Changes to a minibinder against a cupin type-2 domain-containing protein

The target was a cupin type-2 domain-containing protein from Actinomycetes.

Target sequence: MTDPRLTATGDPDAPPGIGWDVIDLPGAPFTVARLSVAPGCTTPIDSHAVTEVWVVARGSGELRYDGAAGIRLTEGDAVRFVPPRTHQLVNDGTETMVVHSVYWLDAR

Starting binder sequence: SKREVAQKLADAVDEFREYIKAQGYSQETLELLGFVVNIFETVAKNENIVENVFSEDELERMLELFAEFFEWIKAQ

Predicted starting complex, target first:
Amino acid sequence: MTDPRLTATGDPDAPPGIGWDVIDLPGAPFTVARLSVAPGCTTPIDSHAVTEVWVVARGSGELRYDGAAGIRLTEGDAVRFVPPRTHQLVNDGTETMVVHSVYWLDAR
Amino acid sequence: SKREVAQKLADAVDEFREYIKAQGYSQETLELLGFVVNIFETVAKNENIVENVFSEDELERMLELFAEFFEWIKAQ
């Protein structure tokens, strides 16, 4: 039995306090990533063509849609994004917030 | 119903977990697969998420995606 030997690749362009580690799954039906947001940090505003689901694995923060104040997220919460909405995560707490993300491109 | 689709997804996640335990994968591979399992298990088994975050069609899509991923892993 062959071990798939999965690896993860970090984003070298991520801002300070933001980590984005993508699991390399060539040919799989989706991509999985881990987002980390240090205390006091805010992700860049993001929008994209993919459908994305977040599950909060640790910590808490505020999810903002289209720049407006939005939803409080805590461990165990999930959200689903569809294009083209912009979103941003704000960690206003004292712990690193960790989010597990799965995303895929839906056919029209 | 959403509950029926979520149960199918939960069953698939449980089966996947047993499958990967039996394969002898490296700890690094199992840890990364753990992120995948965490996402789909949480979606399938959290009643508030099933009822309030996803439609039945969206849950069915998640089930399809996970089933395809399971086959992708078996093909590696």

All structures and binding changes reported here were predicted by computation, not observed in experiments.

The first mutant was Y25K/L32W. Binder Y25 lay in a loop against target D3 and P4, and L32, in helix 2, touched target L6, T7 and I23. Predicted binding was essentially unchanged, so the starting design remained the current lead. K25 only grazed D3, while W32 exchanged T7 for target L25, and binder E31 gained a salt bridge to target R34. Gains and losses may have cancelled.

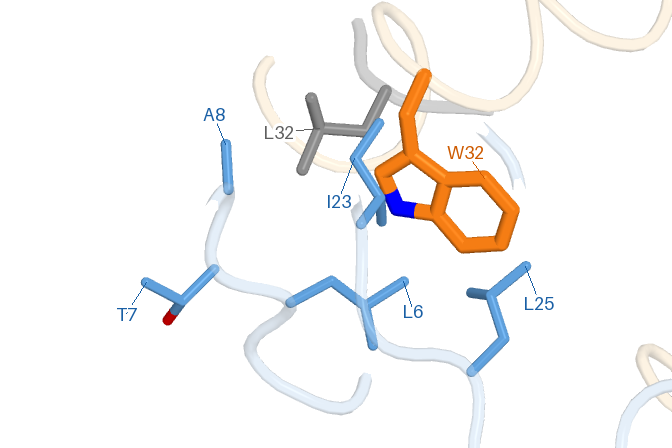
Binder L32W near target L6, I23 and L25, with the old side chain gray, the new one orange and target residues blue. These views use one predicted model apiece and draw its polar contacts as dashes; the discussion ignores those that don't recur across predictions.

R61F, in helix 4, replaced an arginine that formed a salt bridge with target D106. The mutant ranked worse. F61 rested against target W104, but this aromatic contact apparently did not make up for the loss of polar bonding.

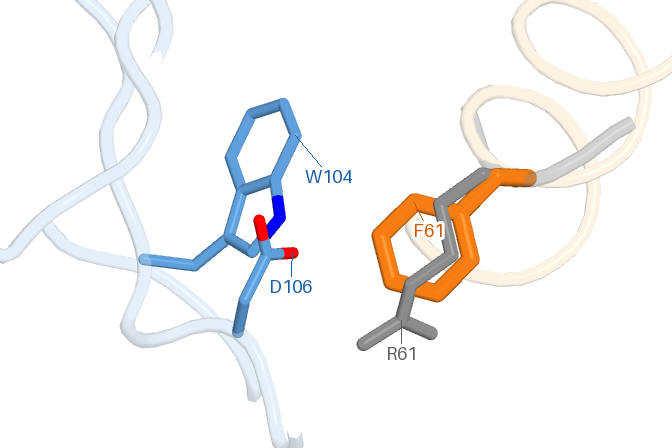
Binder R61F with target W104 and D106.

N38H altered a helix 2 asparagine that touched and hydrogen-bonded to target H100. It came out ahead in the prediction and became the current lead. H38 kept the hydrogen bond and also reached target V55 and A57. The imidazole ring probably helped by covering nonpolar strand surface while still serving as a polar partner.

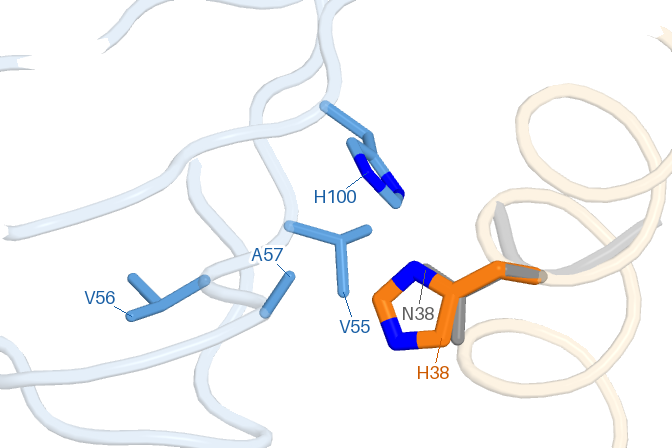
Binder N38H with target V55, A57 and H100.

One turn further along, T42S removed a methyl group from a residue touching target V55. The ranking stayed about level, and T42 was kept. Serine still reached V55, suggesting that the methyl added little.

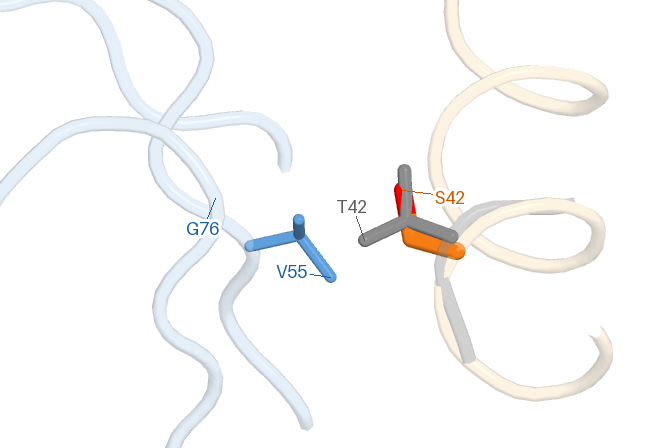
Binder T42S with target V55 and G76.

S26N changed a loop serine that hydrogen-bonded to target D3 through both backbone and side chain. Predicted binding was unchanged, and the current lead stood. Asparagine reproduced this bonding, so either small polar residue seemed adequate.

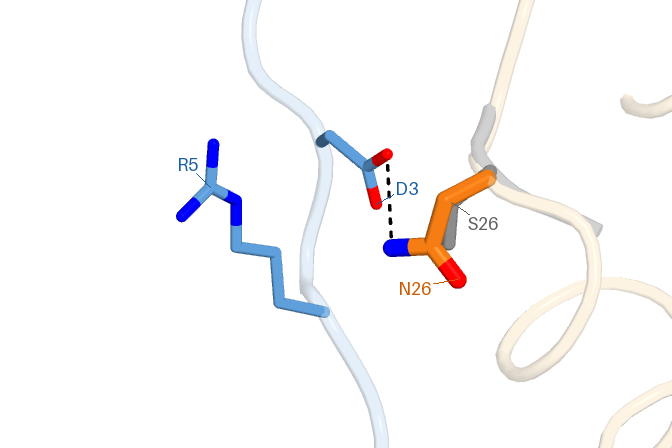
Binder S26N with target D3 and R5.

E28D shortened an acidic helix 2 residue that had no lasting contact with the target. The mutant ranked alongside the current lead and was not adopted. D28 had the same charge and likewise stayed clear of the target.

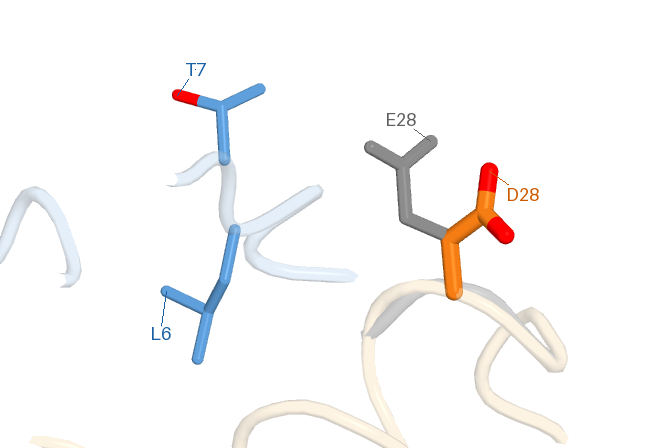
Binder E28D with target L6 and T7.

E68D made the same substitution in helix 4, where the glutamate lay against target P29. It came out neither ahead nor behind in the prediction and was set aside. Aspartate still touched P29, so the extra length appeared unnecessary.

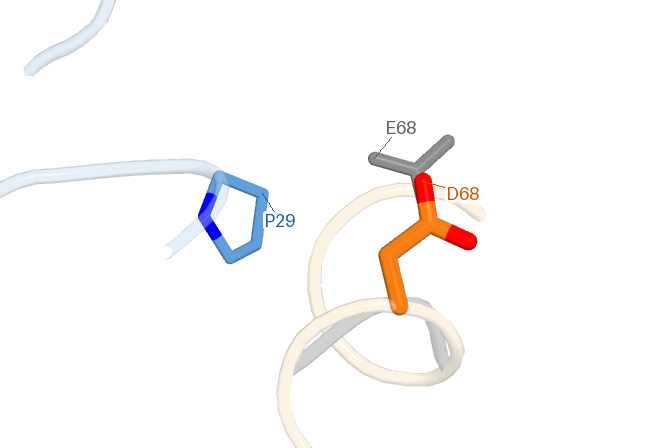
Binder E68D with target P29.

In F40L, leucine replaced a helix 2 phenylalanine seated against target F30 and V102. Predicted binding was sharply reduced. L40 held neither contact, and binder L32 and V36 lost touch with target A8 and V32, respectively. The aromatic ring probably spanned a hydrophobic gap that leucine could not, and may have steadied the rest of the helix.

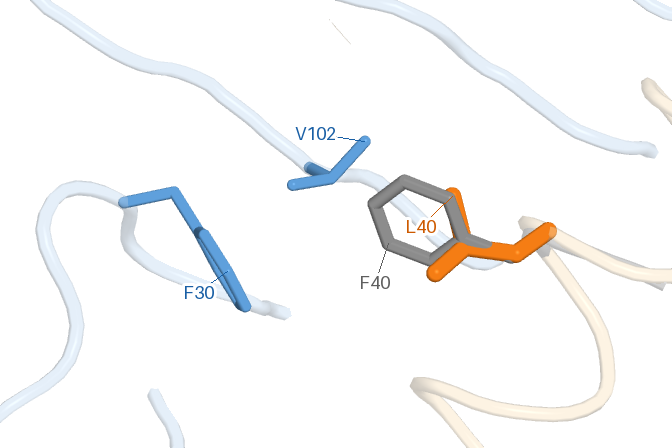
Binder F40L with target F30 and V102.

The next mutant was I39L/W72K. Binder I39 sat on the target strand at H100, S101 and V102. W72, in helix 4, covered target L6 and the L25 to A28 stretch, and hydrogen-bonded to the P26 backbone. The pair ranked worse. L39 kept its partners and added target V55, whereas K72 touched only G27, and binder T29 lost its hold on target R5 and L6. Removal of the broad indole ring was the likelier cause, although neither change was tested alone.

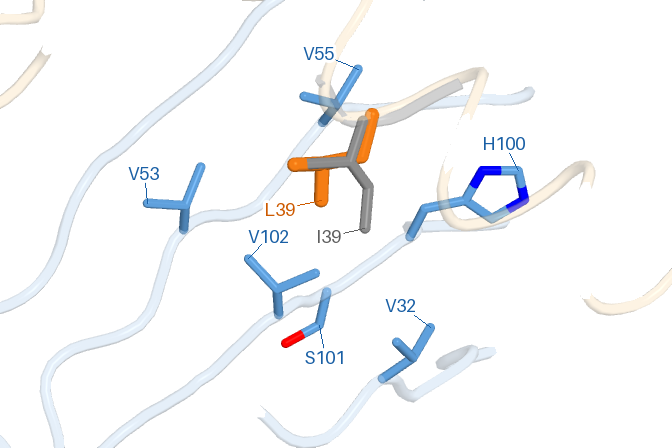
Binder I39L with target V55, H100, S101 and V102.

Q76E placed an acidic side chain on the binder's C-terminal residue, which touched target P4. This mutant came out far behind in the prediction. E76 still met P4, but binder T29 lost its hydrogen bonds to the backbone of target R5 and L6. Added negative charge near target D3 may have displaced this N-terminal segment, though the contacts showed no direct repulsion.

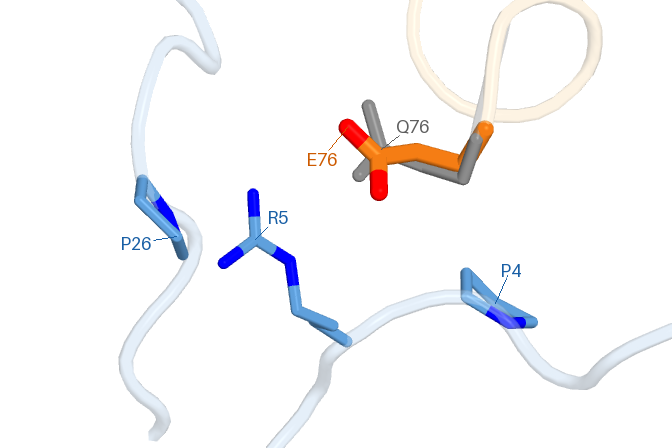
Binder Q76E with target P4, R5 and P26.

R61E/E68K reversed two charges on helix 4, where R61 paired with target D106 and E68 touched target P29. Predicted binding was about the same, and neither change was kept. E61 sat near the like-charged D106 but formed a salt bridge with target R80 and a hydrogen bond with target W104, while K68 stayed on P29. Taken with R61F, this suggested that position 61 benefited from a polar partner, which either charge could find.

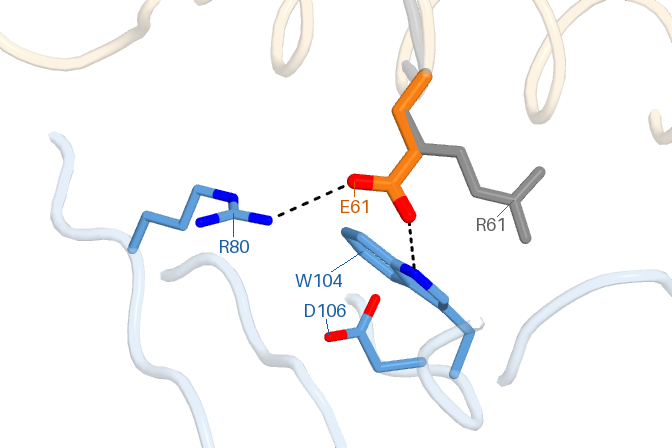
Binder R61E with target R80, W104 and D106.

I49V trimmed a helix 3 residue that rested on target A78. The mutant ranked no better or worse and was not carried forward. Valine preserved the contact, binder V53 also reached A78, and binder N46 hydrogen-bonded to the backbone of target G76. The smaller hydrophobic side chain seemed sufficient.

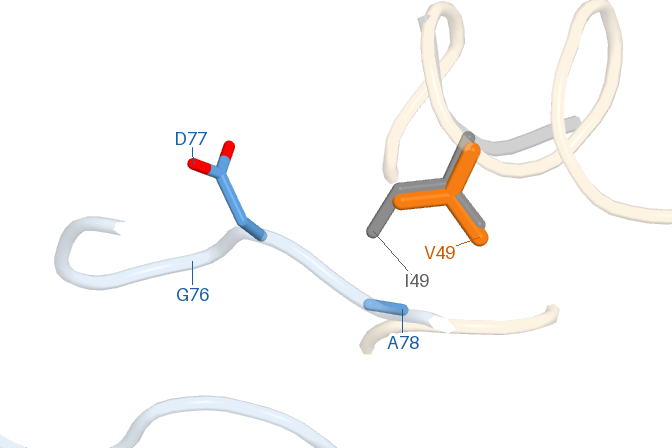
Binder I49V with target G76, D77 and A78.

G24Y added an aromatic ring to a loop position that only brushed target M1. The prediction was little changed, and glycine was retained. Y24 made just a glancing contact with target D3, so the ring apparently found little surface to bury.

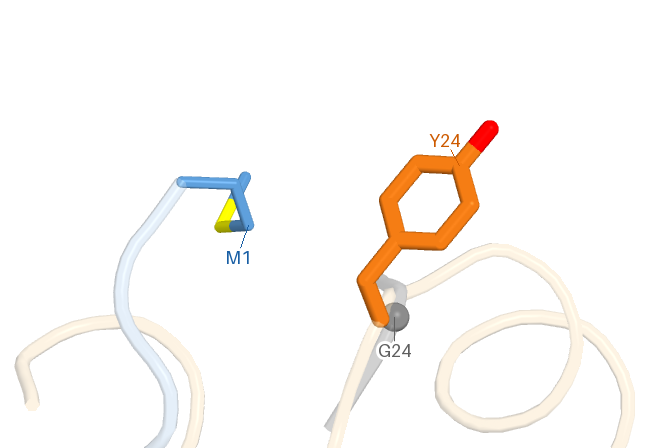
Binder G24Y with target M1.

F40I/Q76F revisited the phenylalanine against target F30 and V102 and the glutamine against target P4. It came out behind in the prediction. Like leucine before it, I40 lost both partners. F76 kept P4 and formed a hydrogen bond between its backbone and that of target T2. The missing ring at position 40 was the more plausible cause, but the effect of Q76F could not be separated.

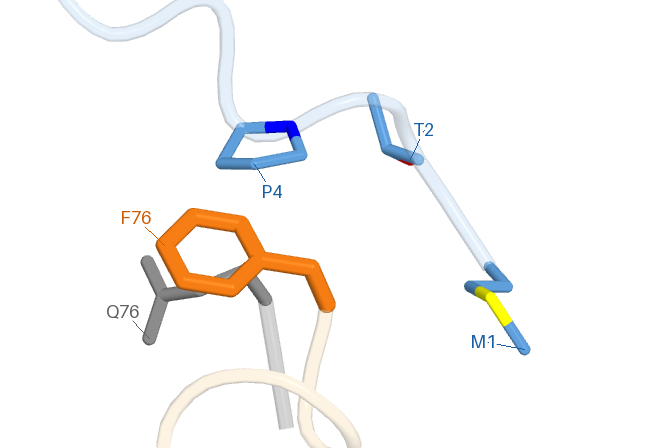
Binder Q76F with target M1, T2 and P4.

V36K put a lysine in the middle of helix 2, where valine contacted target F30 and V32. The mutant ranked far worse. K36 kept those neighbors and extended to target I23 and L25, while binder T29 again lost its backbone bonds to target R5 and L6. Burying a charge among hydrophobic side chains, with no acidic partner, probably cost much more than the added contact returned.

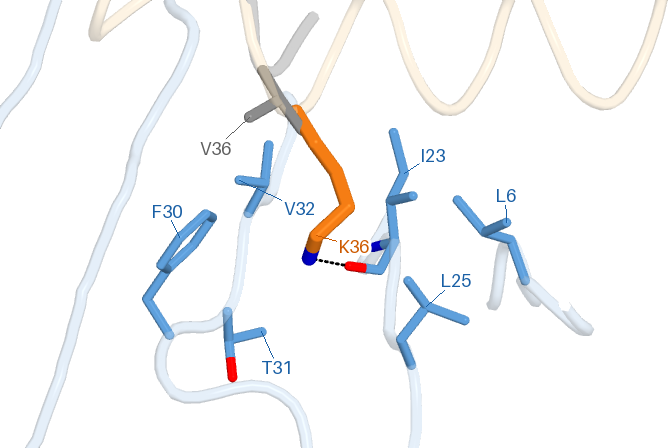
Binder V36K with target I23, L25, F30 and V32.

In F35I/E47P, one change affected a helix 2 phenylalanine touching target I23, R34 and H100, and the other a helix 3 glutamate with no persistent target contact. Predicted binding was improved, and this mutant, which also carried N38H, became the current lead. I35 kept the same partners, P47 stayed off the target, and binder M62 lost contact with target W104. These contacts did not explain the gain. Isoleucine may have fitted better, or proline may have stiffened the binder locally, but neither was tested alone.

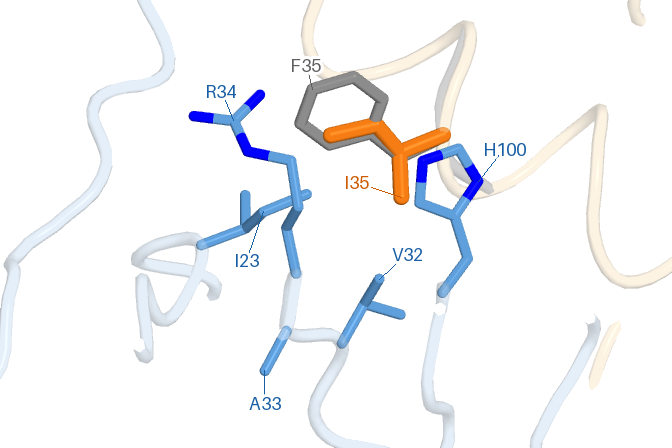
Binder F35I with target I23, R34 and H100.

F66Q made a polar substitution at a helix 4 residue that only skimmed target F30. It ranked about level with the current lead and was not kept. Q66 made no stable contact, and nearby packing shifted, with binder M62 trading target V53 for W104 and binder F40 losing target V102. The ring at position 66 seemed to contribute little to the interface.

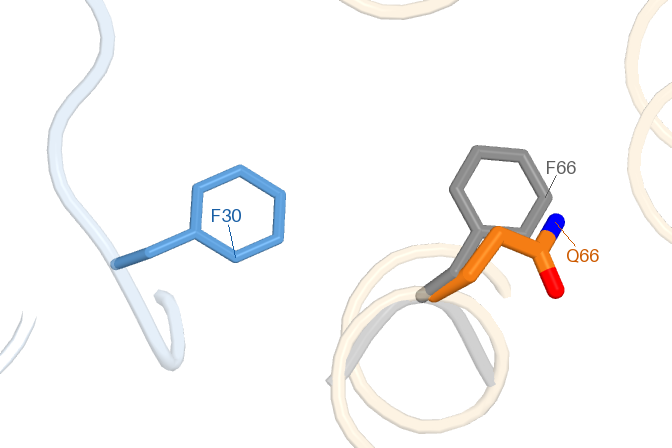
Binder F66Q with target F30.

F69W enlarged a helix 4 aromatic residue lying against target L25, P29 and F30. Predicted binding was effectively unchanged, so F69 stayed. W69 added target G27 and A28 and a hydrogen bond to the P26 backbone, but binder W72 lost target L6 and L25, and binder F40 lost target V102. The larger ring appeared to gain surface at its neighbors' expense.

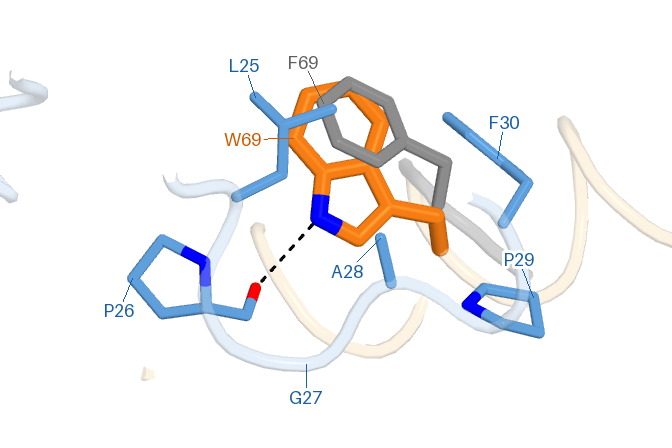
Binder F69W with the target loop from L25 to F30.

K8A removed a lysine from helix 1 that did not engage the target. The ranking hardly moved, and the change was not adopted. Alanine made no contact either, consistent with a position outside the interface.

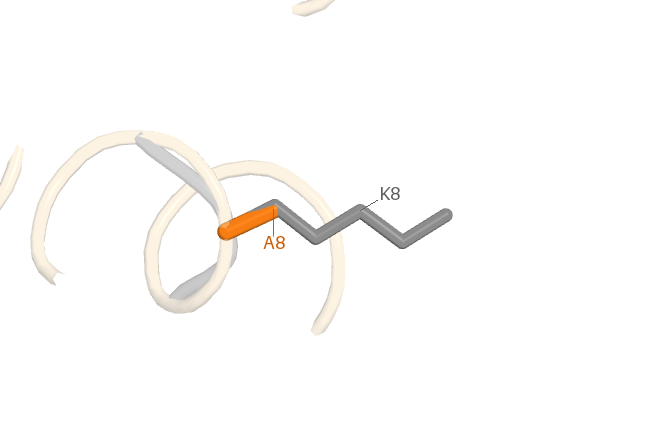
Binder K8A, with no target residue close enough to be drawn.

The best design overall was F35I/N38H/E47P. It ranked far better than the starting design, and its interface was predicted with confidence.

Final binder sequence: SKREVAQKLADAVDEFREYIKAQGYSQETLELLGIVVHIFETVAKNPNIVENVFSEDELERMLELFAEFFEWIKAQ

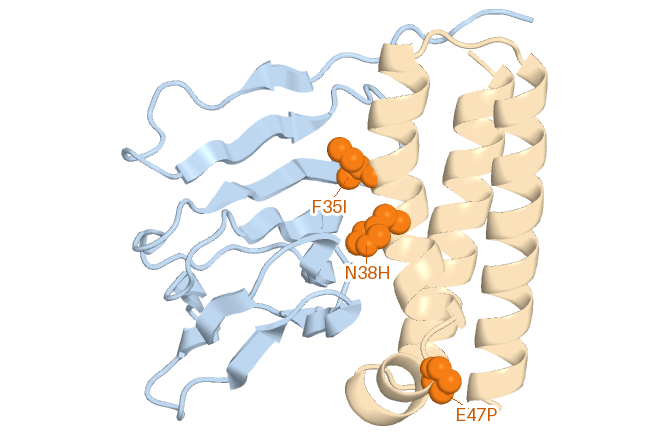
The final complex, with the target pale blue, the binder pale orange and side chains that differ from the start as orange spheres.

Overall, the predictions favored a hydrophobic core in which binder helices 2 and 4 covered target L6, I23, the L25 to F30 loop, V32 and V102. The clearest preferences were for phenylalanine at binder position 40 and for valine over lysine at 36. Tryptophan at 72, hydrophobic residues at 32 and 39, and an aromatic ring at 69 also carried the interface, though their individual roles were less firmly established. At 38, histidine was favored, combining a hydrogen bond to target H100 with cover for target V55 and A57. Isoleucine at 35 and proline at 47 were supported only as a pair.

Around this core, the predictions favored a small polar residue at binder position 26 for target D3, and a charged residue at 61 able to pair with target D106 or R80. The hydrogen bonds from binder T29 to the backbone of target R5 and L6 appeared worth preserving, since several poorer mutants lost them. Binder positions 8, 24, 28, 42, 49, 66 and 68 tolerated the changes tried. The models argued against a buried charge at 36, a smaller aliphatic residue at 40, phenylalanine at 61, glutamate at 76 and probably lysine at 72.